# Substitutions in a minibinder against a Cytophagales porin family protein

The target was a porin family protein from Cytophagales, possibly a single domain of it.

Target sequence: MKKVVLTMFVACCAVASFAQGRFSVGPEVALPMGDFADAVGLGIGGTVRYEAPISGNLNWTATAGFLSFMKETAETPFGDVETSATAIPIQGGIKYYFTESFNGFYAAGELGVHLYKVKAELAGESDDASETEFSFAPGVGYHLGSIDIAARYQIAGDGDYLGFRIAYVFGGK

Starting binder sequence: DGKHRIILKILEPIYKVLARVFFKKLAKLFEELENAPEDDDDSEEEILEKIEELSEDYEIIKEQIEKAKKKAQQ

Here is the predicted structure of the unmutated complex.
């Protein structure tokens, strides 16, 4: 009896938190860092996010996205070898707003996975490989009305990149 | 021990496309050799030299990939 009441209370709190949230969607530009920058060029894509209050100025987030990294080229006697990559981030996280929830400057942290697919092409032939990496992303941003602008450093194995996001927030003022 | 490295993962498809291109070029040269006139020794020698050059280029590229692999493992 007490376990059922506690389970129902936790479920109700989760539903209420979810119902107070806002969806956002926006483009993202990714600058590969370190050795990843030698293999691929600039990444372009987008992310969808759900953000809801936890308490006070603290919100939680759930984010999924798709990024396509431009090819890099290396010359060989057999022709140009082109390498490129795609990434699917799937992350949960938190945002802390310095003034009030859903407004102004915030700091953020995200944890999850990045699903990477890497591709090579040479002389009309192509092949790919896939890798899943755990990921962590500290970040900062600014939320103004229906616009959320953010920068975050995605640490995902050796596939690291600096991401810049501009998003439209549904249900904002 | 559970580390996943995307840089090492990129070398896998590079090796695969390199091998496929090499074998396509090699097969074409063997076809040319098979179709060469029997009494034209200069033509056969030229094709054999192309096969040798192709093989040397393939080894050079593989050495560069192994060097990159060692760097990424450090």
């Amino acid at each position: 009896m007490k376990k059922v009441v506690l389970t129902m209370f936790v479920a109700c709190c989760a539903v209420a938190s979810f119902a107070q949230g806002r969806f956002s969607v926006g483009p993202e530009v990714a600058l590969p860092m370190g050795d990843f920058a030698d293999a691929v060029g600039l990444g372009i894509g987008g992310t969808v996010r759900y953000e809801a209050p936890i308490s006070g100025n603290l919100n939680w987030t759930a984010t999924a996205g798709f990024l396509s990294f431009m090819k890099e080229t290396a010359e060989t006697p057999f022709g140009d070898v082109e390498t490129s990559a795609t990434a699917i981030p799937i992350q949960g996280g938190i945002k802390y707003y310095f003034t009030e929830s859903f407004n102004g400057f915030y700091a953020a942290g995200e944890l999850g996975v990045h699903l990477y697919k890497v591709k090579a092409e040479l002389a009309g032939e192509s092949d790919d490989a896939s890798e899943t990496e755990f990921s962590f992303a500290p970040g900062v941003g600014y939320h103004l009305g229906s616009i959320d602008i953010a920068a975050r450093y995605q640490i995902a194995g050796d596939g690291d990149y600096l991401g810049f996001r501009i998003a439209y927030v549904f249900g904002g003022k | 021990d559970g580390k996943h490295r995307i840089i090492l993962k990129i070398l896998e498809p590079i090796y695969k496309v390199l091998a496929r291109v090499f074998f396509k070029k090699l097969a074409k040269l063997f076809e040319e050799l098979e179709n060469a006139p029997e009494d034209d020794d200069d033509s056969e020698e030229e094709i054999l030299e192309k096969i040798e050059e192709l093989s040397e280029d393939y080894e050079i590229i593989k050495e560069q990939i192994e060097k990159a692999k060692k760097k990424a493992q450090q």

All structures and changes in binding described here were computed, not measured.

## V21I and K25E

Following V21I and K25E, the target was predicted to be bound less well than by the starting design, which remained the baseline. Binder V21 had touched target F78, L122, A123 and E125, whereas I21 reached only L122 and E125. Binder positions 22 and 25 also lost contact with target F78. Extra bulk at 21 or a new negative charge near an acidic surface may have been responsible.

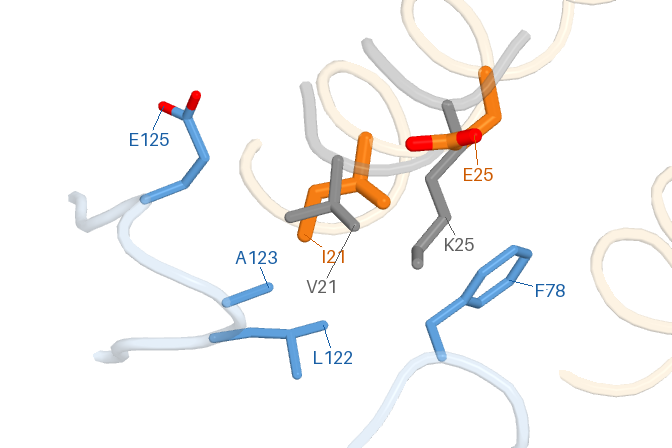
V21I and K25E, with old side chains in gray, new ones in orange, and target F78, L122, A123 and E125 in blue. Here and below, any dashes link polar atoms that lie close in one sampled model; only those that persist from model to model count as bonds in the text.

## Y58D and I61L

The Y58D/I61L mutant, set against the baseline, was a far weaker predicted binder. In the binder's second helix, Y58 had rested against target F78, and I61 against target loop residues T76, P77 and F78. The mutant could not be placed reliably on the target. Putting a carboxylate beside a phenyl ring was a plausible cost, although I61L may have contributed.

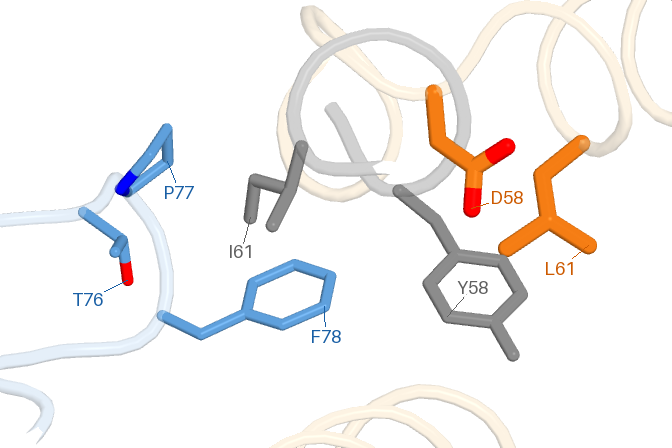
Y58D and I61L overlaid on the baseline pose, beside target T76, P77 and F78.

## H4N and L54W

Bearing H4N and L54W, the binder was predicted to bind less strongly. Binder H4, in a loop, had packed against and hydrogen-bonded to target E131, while N4 found no lasting partner. Binder W54 still touched target F78, but binder V21 lost that contact and binder I61 lost target T76. Either the missing hydrogen bond or crowding by tryptophan could have explained the decline.

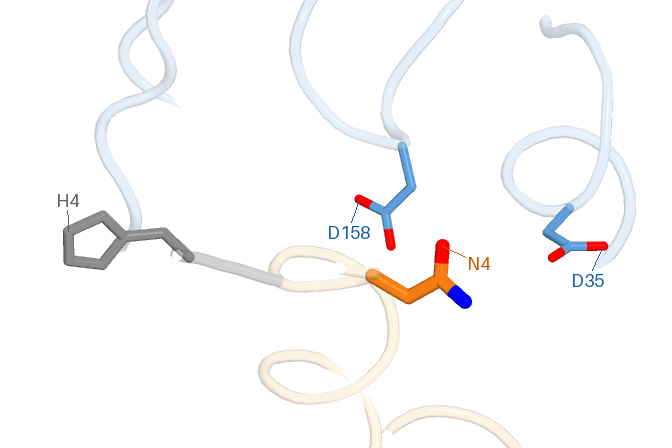
H4N near target D35 and D158, with the old binder overlaid on the new pose.

## R5K and F22L

Applied together, R5K and F22L were predicted to be highly detrimental to binding. Binder R5 had formed a salt bridge with target D158, and binder F22 had leaned on target F78. No dependable complex emerged, so the contacts could not explain why substitutions that preserved charge and hydrophobicity cost so much.

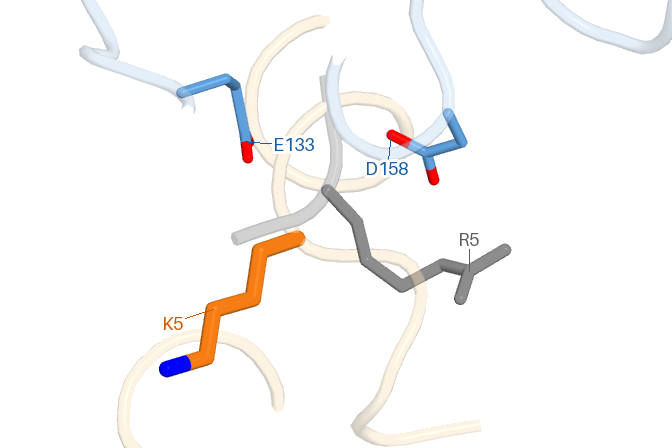
R5K beside target E133 and D158.

## I6R and R20L

Grafting I6R and R20L onto the baseline greatly loosened its modelled grip. Binder I6 had sat against target F36, Y116 and E133. Binder R20 had formed salt bridges with target E125 and D127 and a hydrogen bond to the S126 backbone. The mutant's placement was uncertain, but both substitutions looked costly: one put charge into a partly aromatic site, and the other removed it from an acidic one.

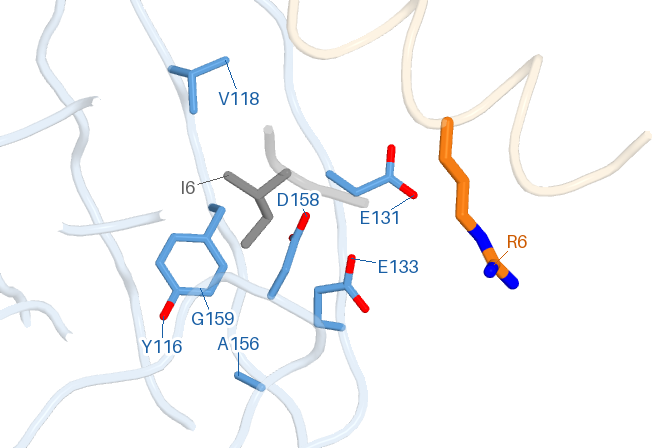
I6R overlaid on the baseline pose, among target residues including Y116, E131, E133 and D158.

## V17H

After V17H alone, the target was expected to be bound far worse than by the baseline. Binder V17 had nestled among target strand residues A120, L122, E125, S126 and D127. The mutant had no trustworthy bound arrangement, suggesting that the larger, more polar histidine did not fit there.

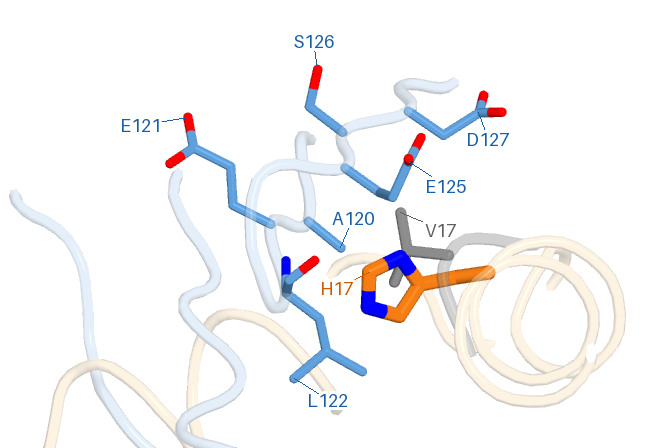
V17H overlaid on the baseline pose, with target residues including A120, L122, E125 and D127.

## V21A and F22Y

The V21A/F22Y mutant was computed to be roughly equivalent to the baseline and was not carried forward. Binder A21 kept only target L122, while binder Y22 preserved the packing against target F78. Elsewhere, binder K3 gained a backbone hydrogen bond with target D158 and binder R5 reached target E131, though binder I61 lost target T76. The gains may have offset the losses.

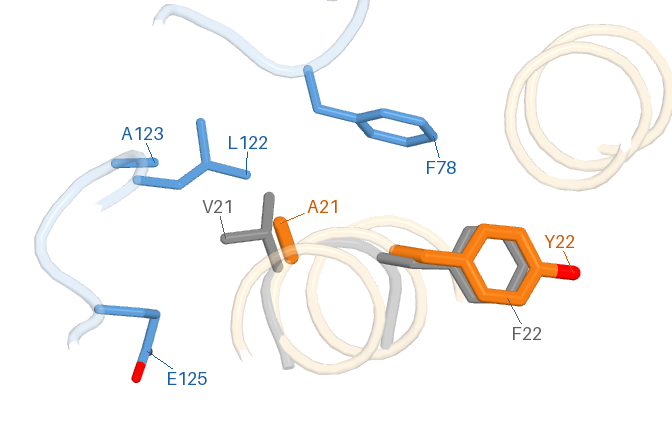
V21A and F22Y beside target F78, L122, A123 and E125.

## I7M

With the I7M substitution, the binder bound more strongly in the prediction and became the baseline. Binder I7 had contacted target D35 and D158. M7 kept both, including the backbone hydrogen bond to D158, and also reached target helix residues F36 and A39. The longer, flexible side chain probably added enough nonpolar packing to outweigh the contacts that binder L18 and D57 lost with target F78.

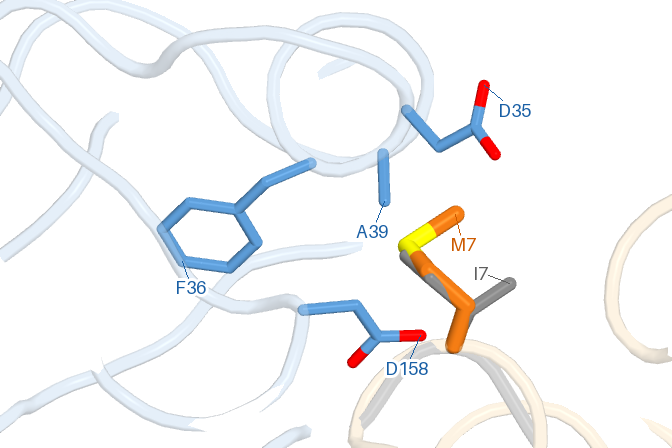
I7M beside target D35, F36, A39 and D158.

## R5H and V17H

On the I7M baseline, R5H and V17H were predicted to be severely detrimental. Binder R5 had touched target D158, and binder V17 had occupied the site around target A120 and L122. The mutant gave no reliable pose. V17H had been very damaging alone and probably sufficed here, leaving the effect of R5H unknown.

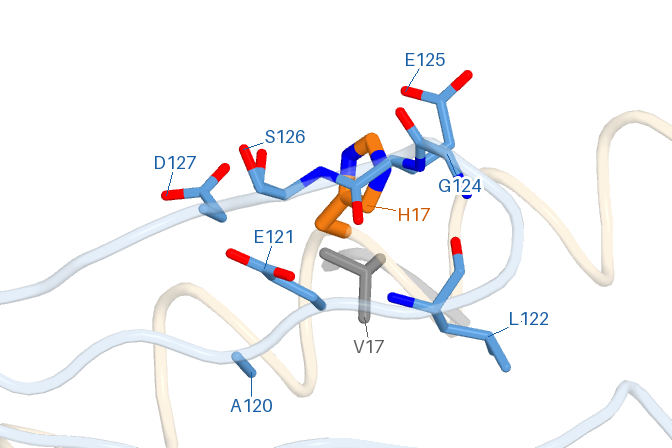
V17H superimposed on the baseline pose, near target A120, L122, E125 and D127.

## I10F and P13V

Adding I10F and P13V improved the baseline's predicted grip, and both were kept alongside I7M. Binder I10 had touched only target T83 and V118, to which F10 added F36, A39, V40 and S84. Binder V13 retained proline's partners, target A120, D127, D128 and A129. Among other gains and losses, binder R5 formed a salt bridge with target E133 and binder K16 drew back from target D127. The ring may have filled spare hydrophobic space, and replacing proline may have steadied the first helix, but neither substitution was tested alone.

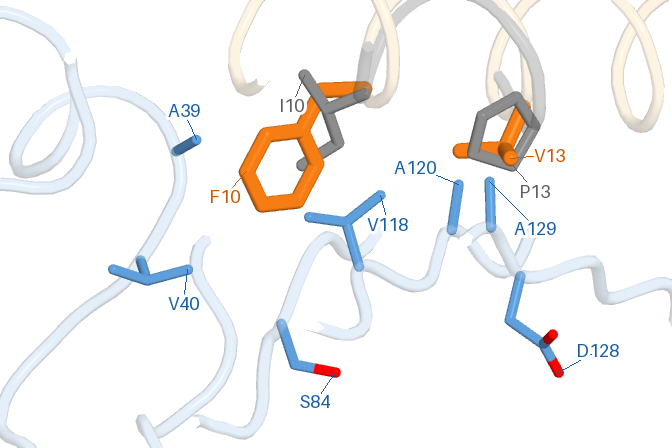
I10F and P13V among target residues including A39, V40, V118, A120 and A129.

## V17N and R20D

Following V17N and R20D, predicted binding fell far below the baseline's. Binder N17 traded valine's packing for hydrogen bonds to the target backbone at A120 and E125. Binder D20 put a negative charge beside target E125 and D127, where arginine had made salt bridges. Repulsion and lost packing likely outweighed a new salt bridge between binder K16 and target D127.

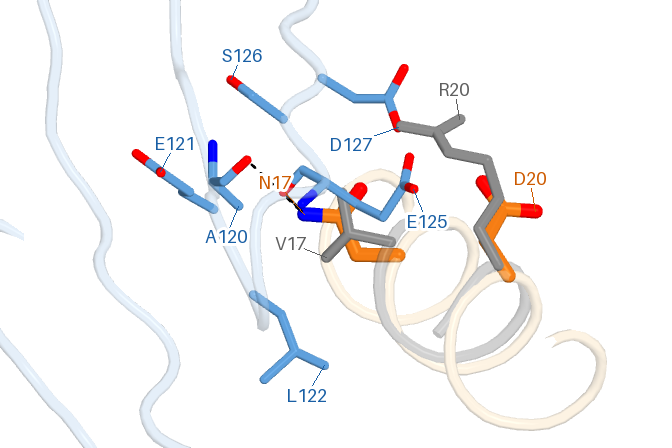
V17N and R20D near target A120, L122, E125, S126 and D127.

## K16N and L54M

The K16N/L54M mutant was a stronger predicted binder than the baseline and replaced it. Binder K16 had only grazed target D127, whereas N16 packed against it and formed a hydrogen bond. Binder M54 touched target F78, as leucine had. The short amide may have suited the aspartate's position, though a better fit by methionine could not be excluded.

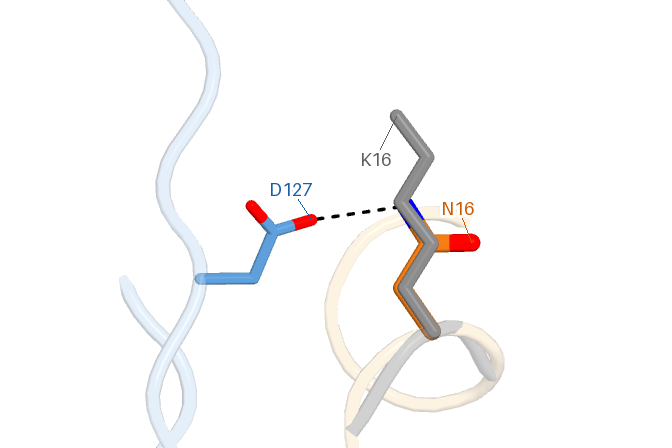
K16N beside target D127.

## R20L and F22W

Carrying R20L and F22W, the binder was modelled as binding much less strongly than the baseline. Binder L20 still touched target E125, but the salt bridges to target E125 and D127 and the hydrogen bond to the S126 backbone were gone. Binder W22 stayed against target F78. Losing arginine seemed the likelier cause, since every mutant lacking it fared badly, although each had a second substitution.

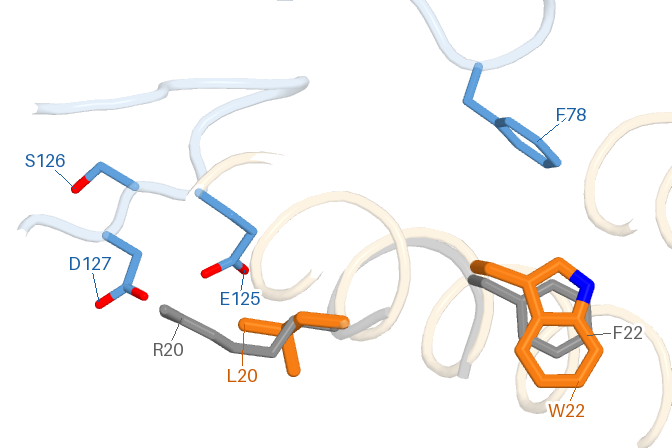
R20L and F22W beside target F78, E125, S126 and D127.

## K25Q and S55N

K25Q and S55N were predicted to be about neutral for binding and were not kept. Binder Q25, like the baseline's lysine, only brushed target F78, and binder position 55 made no persistent contact before or after. Both appeared peripheral to the interface.

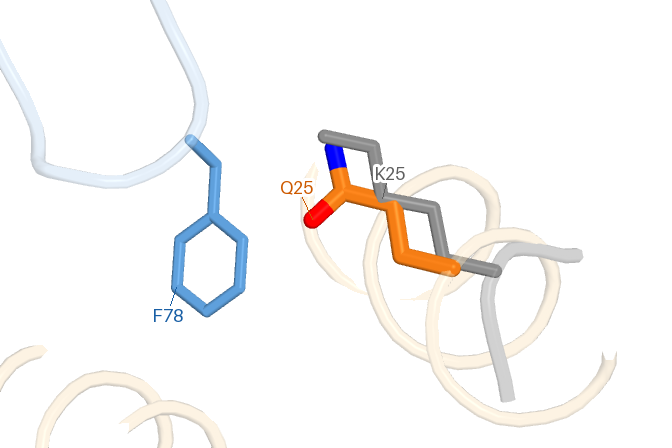
K25Q near target F78.

## I6N and K9Y

Introducing I6N and K9Y sharply loosened the baseline's computed grip. Binder N6 kept target Y116 and E131 and the backbone hydrogen bond to D158, but lost packing against F36, E133 and D158. Binder Y9 retained target A129 and gained E131, while binder R5 lost its packing and salt bridge with that glutamate. Reduced hydrophobic contact at 6, displacement of R5 by tyrosine, or both may have been responsible.

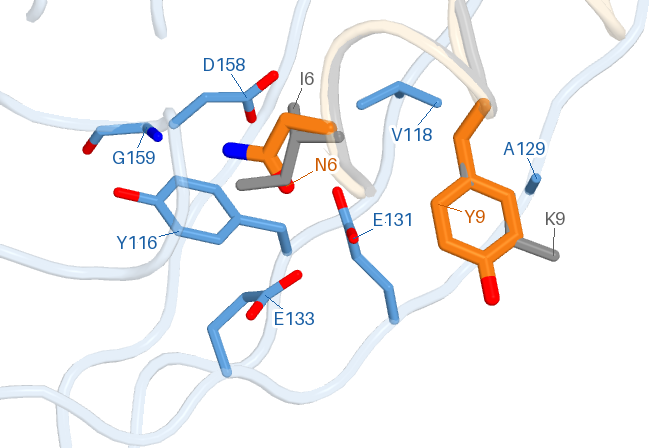
I6N and K9Y among target residues including Y116, A129, E131, E133 and D158.

## The resulting design and the target's preferences

The best design carried I7M, I10F, P13V, K16N and L54M. It had a confidently modelled interface and was predicted to bind far better than the start.

Final binder sequence: DGKHRIMLKFLEVIYNVLARVFFKKLAKLFEELENAPEDDDDSEEEILEKIEEMSEDYEIIKEQIEKAKKKAQQ

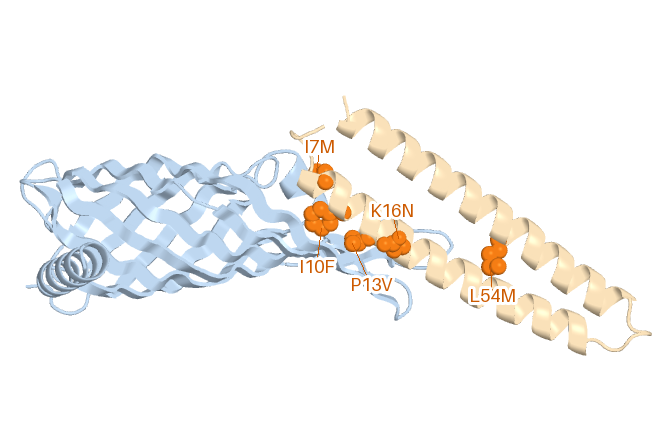
The final complex, with the target in pale blue, the binder in pale orange and the substituted side chains as orange spheres.

The binder's first helix carried most of the interface. The predictions favored hydrophobic I6, a long M7 and an aromatic F10 around target F36, with compact V13 and V17 against the target strands. The target's acidic residues were best met by positive charges and hydrogen-bond donors: binder R5 at target E131 and E133, and binder N16, R20 and K24 around target E125 and D127. Target F78 was surrounded by nonpolar or aromatic side chains from both binder helices, namely L18, V21, F22, M54, Y58 and I61.

The predictions most directly disfavored histidine at binder position 17. With less certainty, because the substitutions came in pairs, they also argued against polar or charged residues at 6, asparagine at 17, aspartate at 58, and replacing arginine at 5 or 20.